# Shaping a nanobody against an anti-sigma factor antagonist

How does a binder cover greasy side chains without stranding the polar groups beside them? That is the problem posed by this site on an anti-sigma factor antagonist from Tissierellia. Its helices mix leucines and isoleucines with serine and threonine, and acidic residues lie in the adjoining loops. Burying hydrocarbon is generally favorable, but a hydroxyl or charge taken out of water needs a new partner.

The target sequence: MFNIDFQENGELVVSLSGDLDINTVKQFQDEVLKNYSQVDKDFVFDLKDLDYIDSTGLGAIITVYKEVNDKGYKLRVINAKKNVRKLFFITELDSLFEIGE

The starting nanobody (VHH): QVQLVETGGGLVQPGGSLKLSCAASGSIFRTLILGWYRQAPGKQRELVATMSPRGLIYSEDSVKGRFTISRDNAKNTVYLQMNSLKPEDTAVYYCNALAVSLGGAVYWGQGTQVTVSS

Modelled complex:
Amino acid sequence: MFNIDFQENGELVVSLSGDLDINTVKQFQDEVLKNYSQVDKDFVFDLKDLDYIDSTGLGAIITVYKEVNDKGYKLRVINAKKNVRKLFFITELDSLFEIGE
Amino acid sequence: QVQLVETGGGLVQPGGSLKLSCAASGSIFRTLILGWYRQAPGKQRELVATMSPRGLIYSEDSVKGRFTISRDNAKNTVYLQMNSLKPEDTAVYYCNALAVSLGGAVYWGQGTQVTVSS
């Protein structure tokens, strides 16, 4: 199970809930493309309600980061639960984008 | 562009040890984020351990102190040394690679069965 919501506040805030994994990553990719086909502002992934992420989920986030960064904008992650946040740091993805509180 | 092949699974008694190997193809092995996942019967696939290109390691609490991930860049191989095996460790174990340099592409092996049973 996986849900995604989009909201603009000068940045594009993308709220993820449930599990972002091998079974849900296609839904994530499709929803992002459907709702935001052109990068024109900074992205924020709000992971407050995200329970689980695996390497396929991390890869999908990296793909979004690369597109955002190539257009000259920034991507950051906020509100990740302890287990999810730890995985971002251990995989060294904090060297690519900000991992906030 | 990366192919992964696991070996080393099998049947082992509780308290025993196994070492899984995963041979990777391609020239970018040194830059891969490498990992081992497992899927027990009736459960979803879960991360067991992961290693960054610079050697930072994450291990799930349930296996910490018992399982060790390592890599040999000269052989393009990542390992999972599994000690003090418990019946709860019974699962198909999958090798995983995340390629940041390829835009976040993810590669999986086909898995190797580990069965811990008396």
């Amino acid at each position: 199970m996986f849900n995604i919501d989009f909201q603009e506040n000068g940045e594009l805030v993308v709220s993820l809930s449930g599990d972002l994994d091998i079974n849900t990553v296609k839904q994530f990719q499709d929803e992002v493309l459907k709702n935001y086909s052109q990068v024109d502002k900074d992205f924020v992934f709000d992971l407050k309600d995200l329970d689980y992420i695996d390497s396929t989920g991390l890869g999908a986030i990296i793909t979004v980061y690369k597109e955002v960064n190539d257009k000259g904008y920034k991507l950051r992650v906020i509100n990740a639960k302890k287990n999810v946040r730890k995985l971002f740091f251990i995989t060294e993805l904090d060297s690519l984008f900000e991992i906030g509180e | 562009q990366v192919q992964l092949v696991e070996t080393g699974g099998g049947l082992v008694q509780p308290g025993g040890s196994l070492k899984l190997s995963c041979a990777a193809s391609g020239s970018i092995f040194r830059t891969l984020i490498l990992g081992w996942y497992r899927q027990a019967p009736g459960k979803q696939r879960e991360l067991v351990a992961t290693m960054s290109p610079r050697g930072l390691i994450y291990s799930e609490d349930s296996v910490k102190g018992r399982f060790t991930i390592s890599r040999d860049n000269a052989k393009n191989t990542v390992y999972l040394q599994m000690n003090s095996l418990k019946p709860e460790d019974t699962a198909v174990y999958y090798c995983n690679a995340l390629a940041v340099s390829l835009g976040g592409a993810v590669y999986w092996g086909q898995g190797t069965q580990v069965t811990v049973s008396s």

Numbering is sequential along each chain and follows no antibody scheme. All structures and outcomes here are computed predictions, not measurements of binding. Each step makes two substitutions in the incumbent, the best design so far, and is compared with it. Residues belong to the binder unless marked as the target's.

## S52D/V106H

What happens with an acid in CDR2 and a histidine in CDR3? The predicted effect of S52D/V106H is strongly negative, and the starting design stays.

In that design, S52 hydrogen-bonds to target E92 and V106 rests against target T56. Aspartate could repel the glutamate, and histidine may fit poorly where valine sat. The variant cannot be placed reliably, so both ideas are inferences.

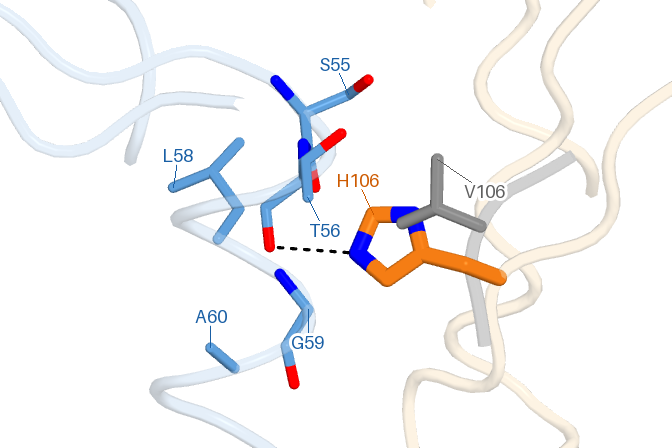
V106H near target S55, T56 and G59, with the old side chain gray, the new one orange and target residues blue. Only one of the repeated predictions is pictured each time, with dashes for its possible hydrogen bonds; some don't hold up in repeat predictions, and the text doesn't count them.

## T50V/V100M

Does more hydrophobic character in CDR2 and CDR3 help? T50V/V100M leaves the modelled interface essentially unchanged and is not kept.

V50 only grazes target L87, as threonine did, and also brushes target T91. The longer M100 keeps valine's contact with target L96 and reaches target L93. Extra hydrophobic contact need not bring a predicted gain.

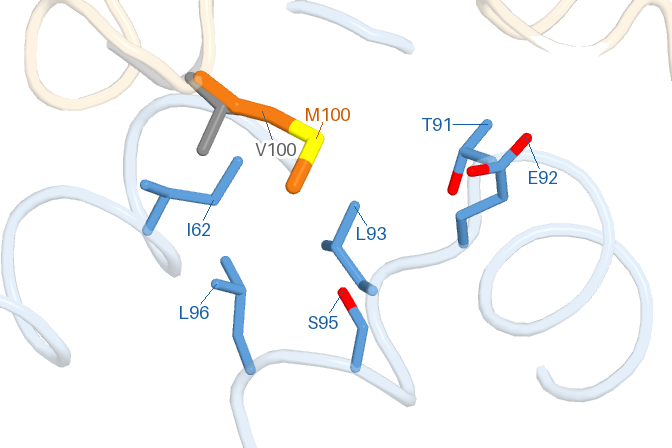
V100M beside target I62, L93 and L96.

## I57F/G104Q

Is there room for a ring in CDR2 and a glutamine in CDR3? With I57F/G104Q the modelled interface deteriorates, so the incumbent stands.

I57 lay lightly against target I90, and G104 skimmed target G59, I62 and T63. Neither replacement makes lasting contact. L98 also loses target I62, and the backbone of G103 loses its hydrogen bond to target T63. A side chain at 104 may push CDR3 away from the helix, though F57 could contribute.

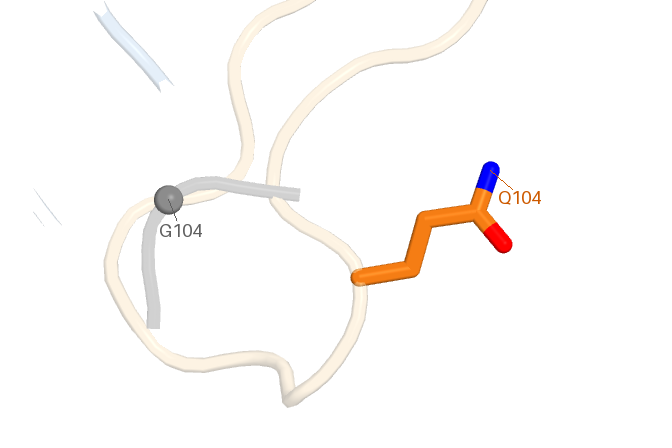
G104Q, with the old binder laid onto the new pose and no target residue close enough to draw.

## T50K/R54Y

Can CDR2 carry its positive charge at another position? T50K/R54Y has a large negative predicted effect and is discarded.

R54 formed a salt bridge with target E92, which tyrosine cannot reproduce. Lysine puts a charge where T50 lay near the hydrophobic target L87. Either could be costly, but no dependable pose emerges to distinguish them.

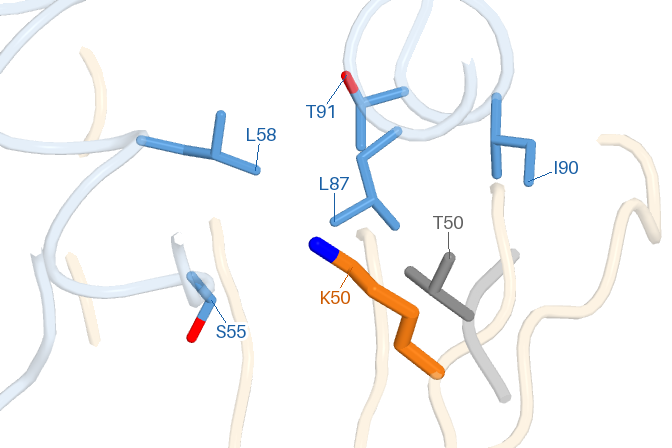
T50K near target S55, L87 and I90.

## R54P/Y58I

What if proline and isoleucine replace two large CDR2 side chains? The modelled interface deteriorates sharply under R54P/Y58I, and the pair is dropped.

Proline removes the charge that paired with target E92 and constrains the backbone. Isoleucine removes the ring that covered target L87 and I90. The new binding geometry is too uncertain to show which loss matters more.

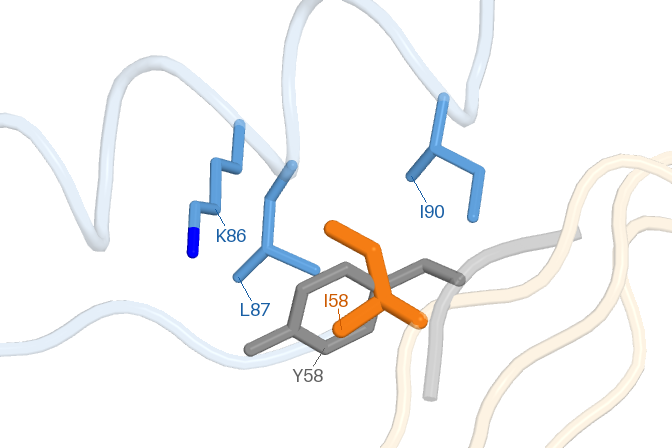
Y58I beside target K86, L87 and I90.

## T50S/L56D

How does a smaller, more polar pair fare in CDR2? The predicted effect of T50S/L56D is negative, leaving the starting design in place.

S50 brushes target I90 where threonine brushed target L87. L56 lay loosely by target I90 and E92, and D56 now brings a negative charge close to that glutamate. Repulsion is a plausible cause, although the serine is not tested separately.

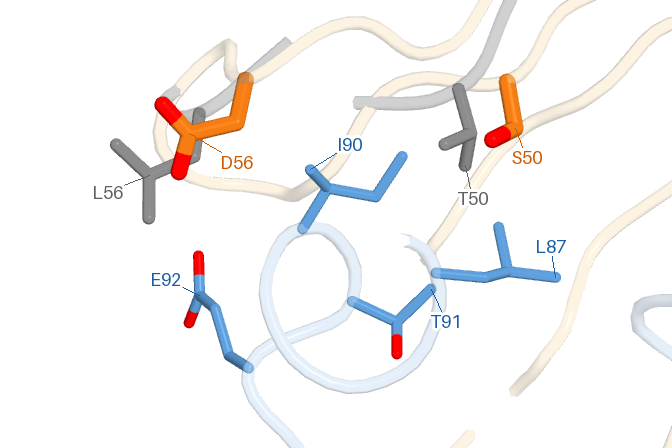
L56D and T50S near target L87, I90 and E92.

## I57Y/Y58W

Will neighboring CDR2 positions take larger aromatic side chains? I57Y/Y58W improves the modelled interface and becomes the incumbent.

Y57 stays marginal, just reaching target I90 as isoleucine did. W58 keeps tyrosine's contacts with target L87 and I90 and extends to target K86. A broad indole suits branched aliphatic residues and the hydrocarbon stem of a lysine. The contacts point toward W58, but the gain belongs to the pair.

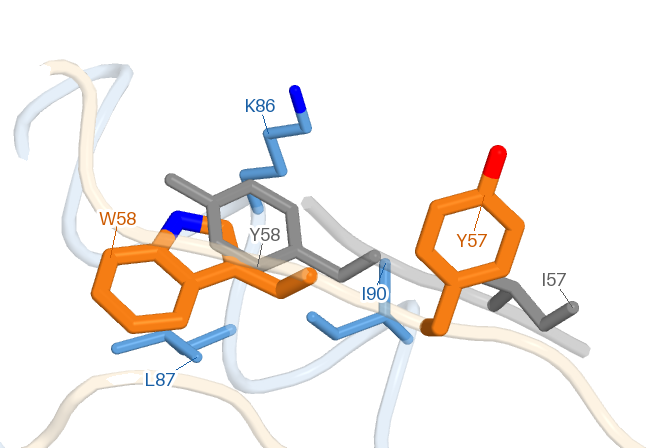
Y58W and I57Y with target K86, L87 and I90.

## T50R/R54E

What comes of adding one CDR2 charge and reversing another? For T50R/R54E the predicted effect is severely negative, and neither substitution is retained.

R54 held target E92 through a salt bridge and a backbone hydrogen bond, so glutamate would swap attraction for repulsion. R50 must also find room where the small threonine sat near target S55, L87 and I90. These are chemical expectations, since the complex has no trustworthy pose.

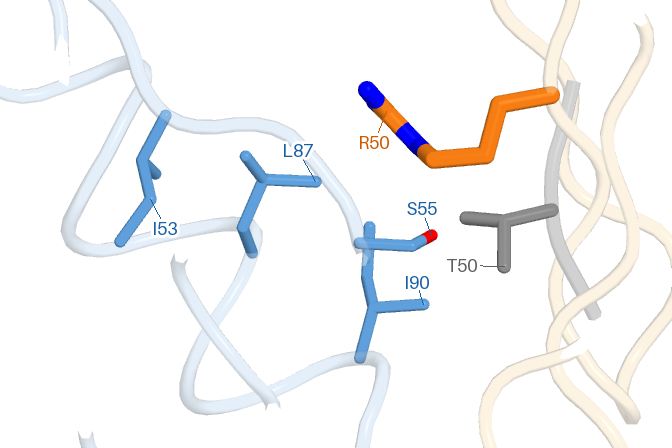
T50R near target S55, L87 and I90.

## L56K/W58D

Can charged residues stand in for hydrophobic ones in CDR2? The predicted effect of L56K/W58D is about neutral, so the incumbent keeps its place.

K56 retains leucine's contact with target I90 but loses target E92, despite their opposite charges. D58 gives up target L87, still touches target I90 and forms a salt bridge with target K86. The new ion pair may offset the lost hydrophobic cover.

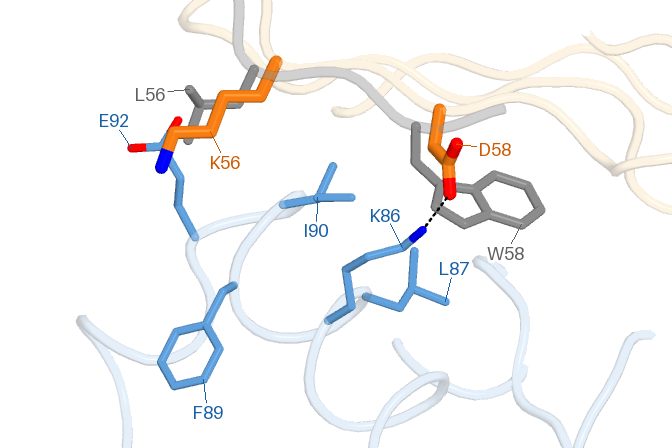
W58D and L56K near target K86, L87, I90 and E92.

## S52V/L56Y

Suppose CDR2 loses a hydroxyl at one position and gains one at another? The predicted effect is positive, and S52V/L56Y is carried forward.

V52 gives up serine's hydrogen bond to target E92 but stays against target T91, whose methyl group suits a small hydrophobe. Y56 leaves target E92, keeps target I90, and both leans on and hydrogen-bonds to target K86.

Elsewhere, Y37 meets target I22, L98 meets target S55, and E60 hydrogen-bonds to target Y52. The whole binder may be seated better, so a lost hydrogen bond can be affordable.

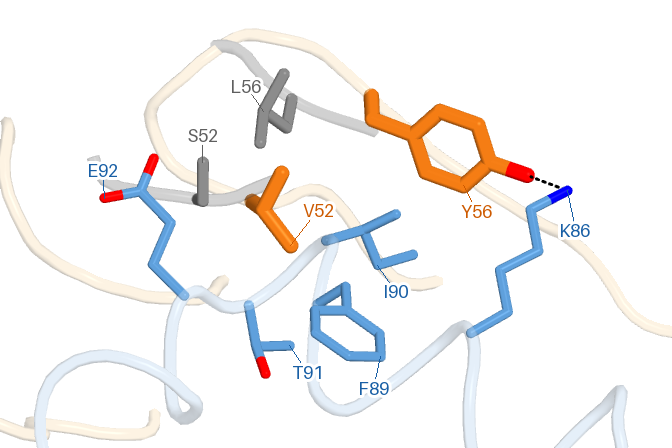
S52V and L56Y beside target K86, I90, T91 and E92.

## Y56H/N96Q

What about a smaller ring in CDR2 and a longer amide in CDR3? The modelled interface improves with Y56H/N96Q, which gives the new incumbent.

H56 keeps target I90 but loses target K86. N96 hydrogen-bonded to target S55, and glutamine, longer by a methylene, reaches target T56 as well. Framework Y37 gains hydrogen bonds to the side chain and backbone of target T56, and L47 settles against target D54. V106 and W108 withdraw from target T56. That threonine seems better served by polar partners, though H56 may share the credit.

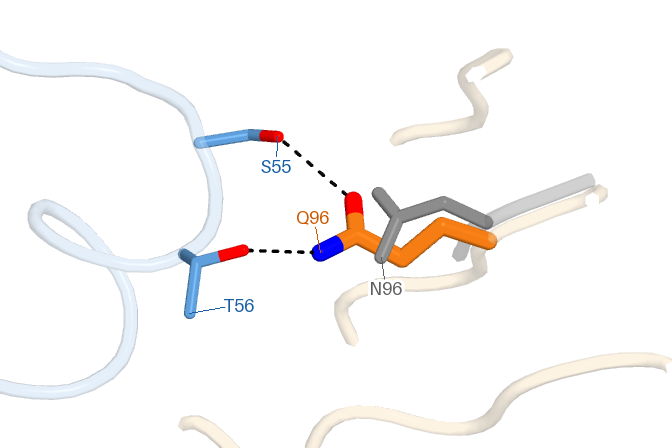
N96Q with target S55 and T56.

## R30S/Q96N

Does it matter if the amide shortens again while CDR1 loses an arginine? R30S/Q96N has a negative predicted effect and is set aside.

Position 30 makes no persistent target contact with either side chain. N96 bonds only to target S55, Y37 loses its bonds to target T56, and L47 leaves target D54. V106 and W108 return to target T56. This reversal supports the inference that glutamine's reach organizes the polar network.

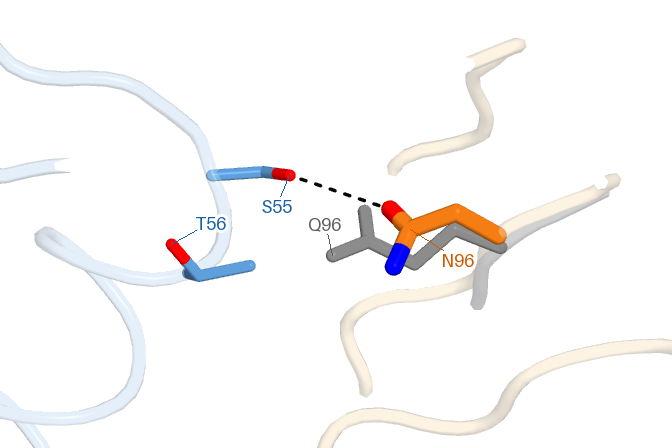
Q96N beside target S55 and T56.

## V100I/G104Q

Can CDR3 accept a little more bulk at two positions? V100I/G104Q makes the modelled interface deteriorate, and the incumbent remains.

I100 trades valine's contact with target I62 for target L93 and L96. Its backbone and that of L102 bond to target K66, while A105 reaches target I62 and V106 reaches target G59. Q104 finds no stable partner.

Meanwhile V52 loses target I90, W58 loses target T91, and E60 slips from target Y52. CDR3 appears to rearrange at the expense of the CDR2 side.

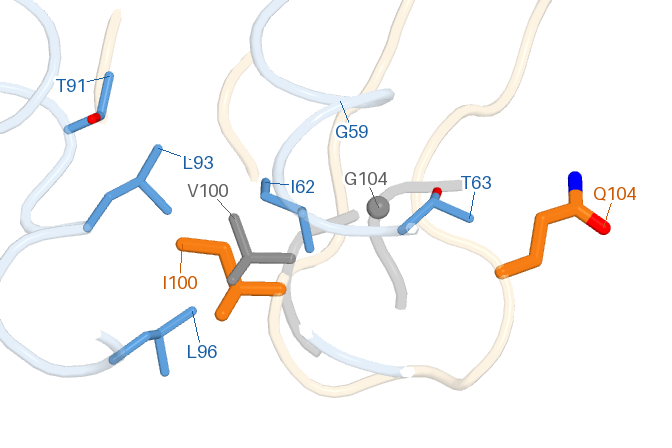
V100I and G104Q near target I62, T63, L93 and L96.

## L98Q/G103I

What if one CDR3 position turns polar and another turns hydrophobic? The predicted effect of L98Q/G103I is heavily negative, and it goes no further.

L98 lay across target S55, G59 and I62, where the target's glycine leaves space for a hydrophobic side chain. An amide there might be buried without a partner. Isoleucine at 103 could disturb the backbone bond to target T63. No reliable pose is available to check either explanation.

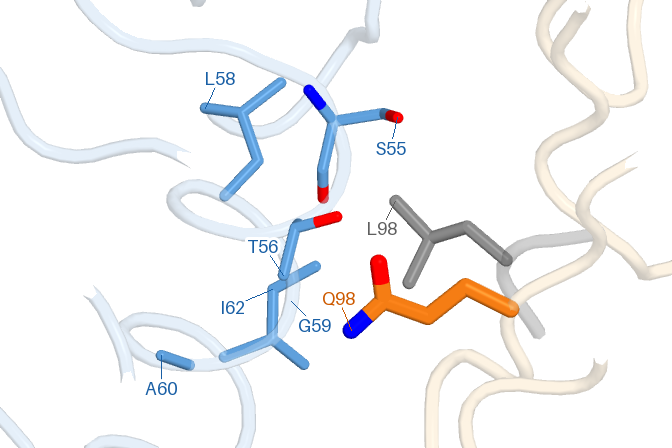
L98Q near target S55, G59 and I62.

## V52L/Q96N

How does a longer CDR2 hydrophobe combine with the shorter amide? Under V52L/Q96N the modelled interface deteriorates greatly, so the pair is not adopted.

N96 again loses target T56, with the same losses at Y37 and L47. L52 touches target I90 and T91 just as valine did. The decline exceeds that of R30S/Q96N, suggesting that leucine adds a cost which its contacts do not explain.

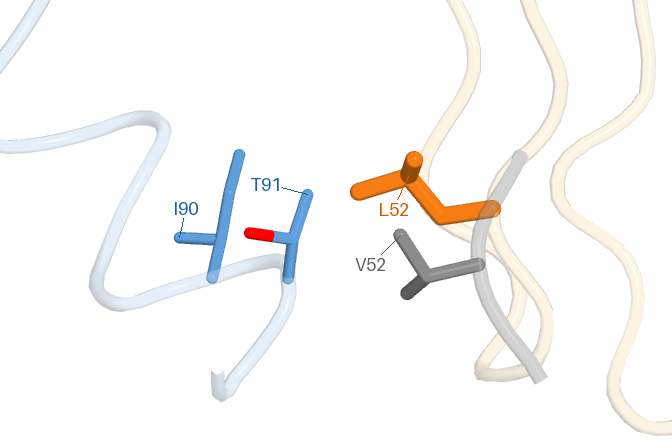
V52L with target I90 and T91.

## V52S/W58D

Do serine and aspartate suit the present CDR2? The predicted effect of V52S/W58D is negative, and the incumbent is unchanged.

S52 regains its hydrogen bond to target E92 but loses target I90. W58 had spread over target L58, L87, I90 and T91, of which D58 keeps only I90. Aspartate again pairs with target K86, but the binder's K64 now lies near that like charge. W58D was tolerated alongside L56K, so its cost may depend on its neighbors and on how much surface the tryptophan covers.

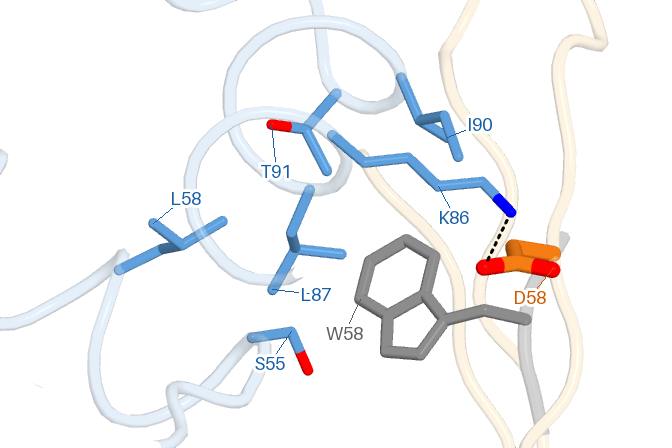
W58D near target L58, K86, L87, I90 and T91.

## I33S/G104Y

What follows from shrinking a CDR1 residue and enlarging one in CDR3? The modelled interface deteriorates drastically with I33S/G104Y, which is left behind.

Serine would probably weaken the contact that I33 made with target T91. Tyrosine needs much more space than glycine had beside target G59, I62 and T63. The variant has no well-defined placement, and the two effects cannot be separated.

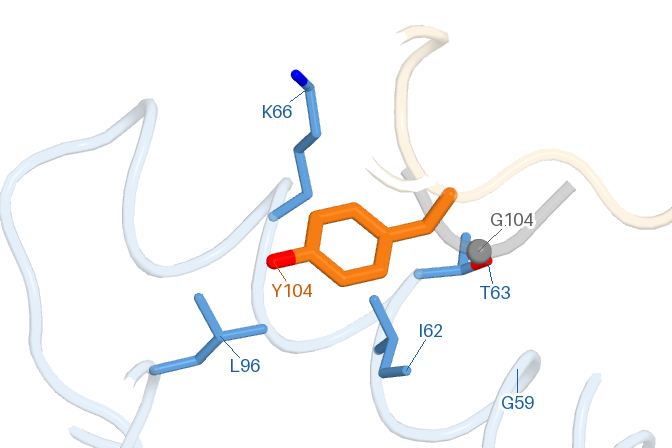
G104Y near target G59, I62 and T63.

## V100W/G103T

Can CDR3 hold a tryptophan and a threonine? V100W/G103T produces a large negative predicted effect and is not taken up.

W100 keeps target I62 and adds target L93, but T103 only brushes target T63, without glycine's backbone hydrogen bond. L98 loses target I62 and H56 loses target I90, while T50 and W58 move against target S55. The added bulk probably shifts the binder out of its former fit.

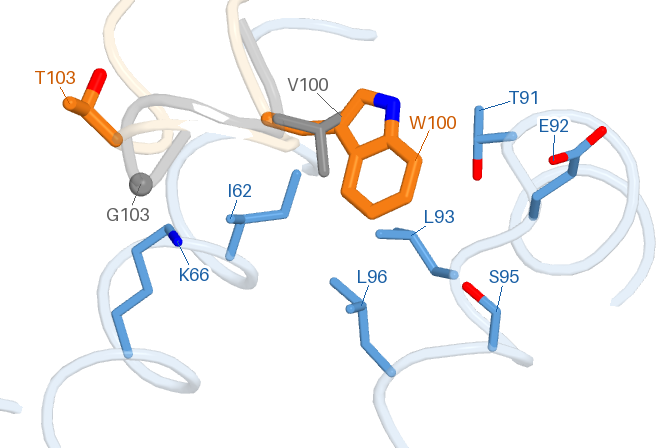
V100W and G103T near target I62, K66, L93 and L96.

## R54I/G104L

Would aliphatic side chains serve in place of an arginine and a glycine? The predicted effect of R54I/G104L is strongly negative, and the incumbent holds.

Isoleucine cannot form the salt bridge with target E92, and leucine may crowd the helix around target G59. The pose is again unresolved. Every replacement at either position has accompanied a decline, though always with a second substitution.

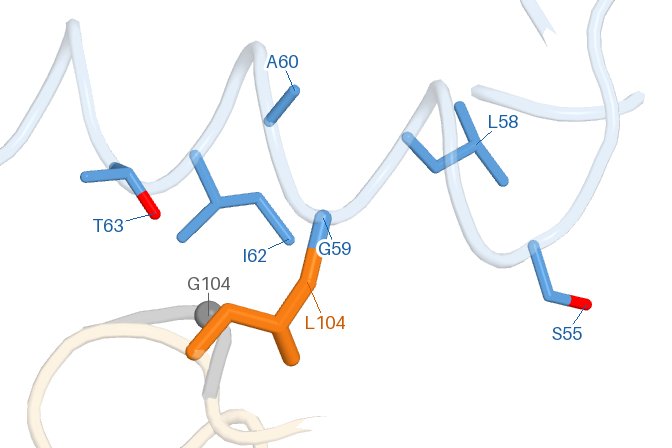
G104L near target G59, I62 and T63.

## The resulting design

The best design is the one reached with Y56H/N96Q. It differs from the start by S52V/L56H/I57Y/Y58W/N96Q, and its modelled interface is confidently placed and much improved.

Its sequence: QVQLVETGGGLVQPGGSLKLSCAASGSIFRTLILGWYRQAPGKQRELVATMVPRGHYWSEDSVKGRFTISRDNAKNTVYLQMNSLKPEDTAVYYCQALAVSLGGAVYWGQGTQVTVSS

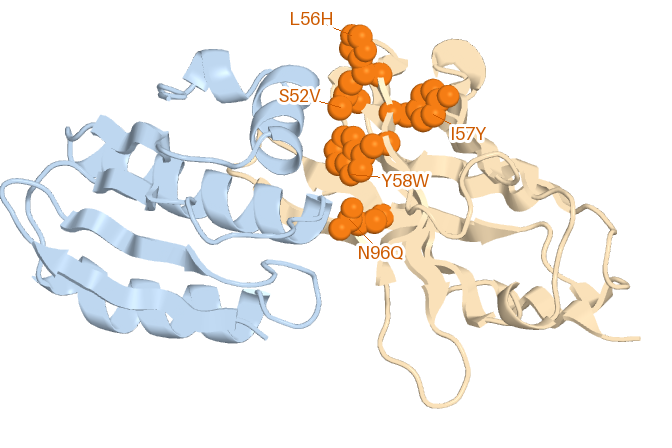
The final complex, with the target pale blue, the binder pale orange and side chains that differ from the start as orange spheres.

## What this target wants

The predictions favor hydrophobic cover over target L58, L87, I90 and T91. A broad tryptophan at 58 supplies it together with I33, a compact valine at 52 and histidine at 56. Beside that patch, they favor keeping arginine at 54 to pair with target E92.

At target S55 and T56, the preference is for hydrogen bonds from glutamine at 96, which reaches farther than asparagine, and from framework Y37. The framework also supports the edges: Q44, R45 and W108 meet target I22 and N23, L47 meets target D54, and E60 bonds to target Y52. In CDR3, the favored arrangement has L98 and V100 against target I62, with glycines at 103 and 104 and a backbone bond from 103 to target T63.

Since every substitution came in a pair, the cautions are inferences. The predictions favor avoiding acids near target E92, long positive side chains at 50, leucine at 52, asparagine at 96, and side chains in place of those two CDR3 glycines.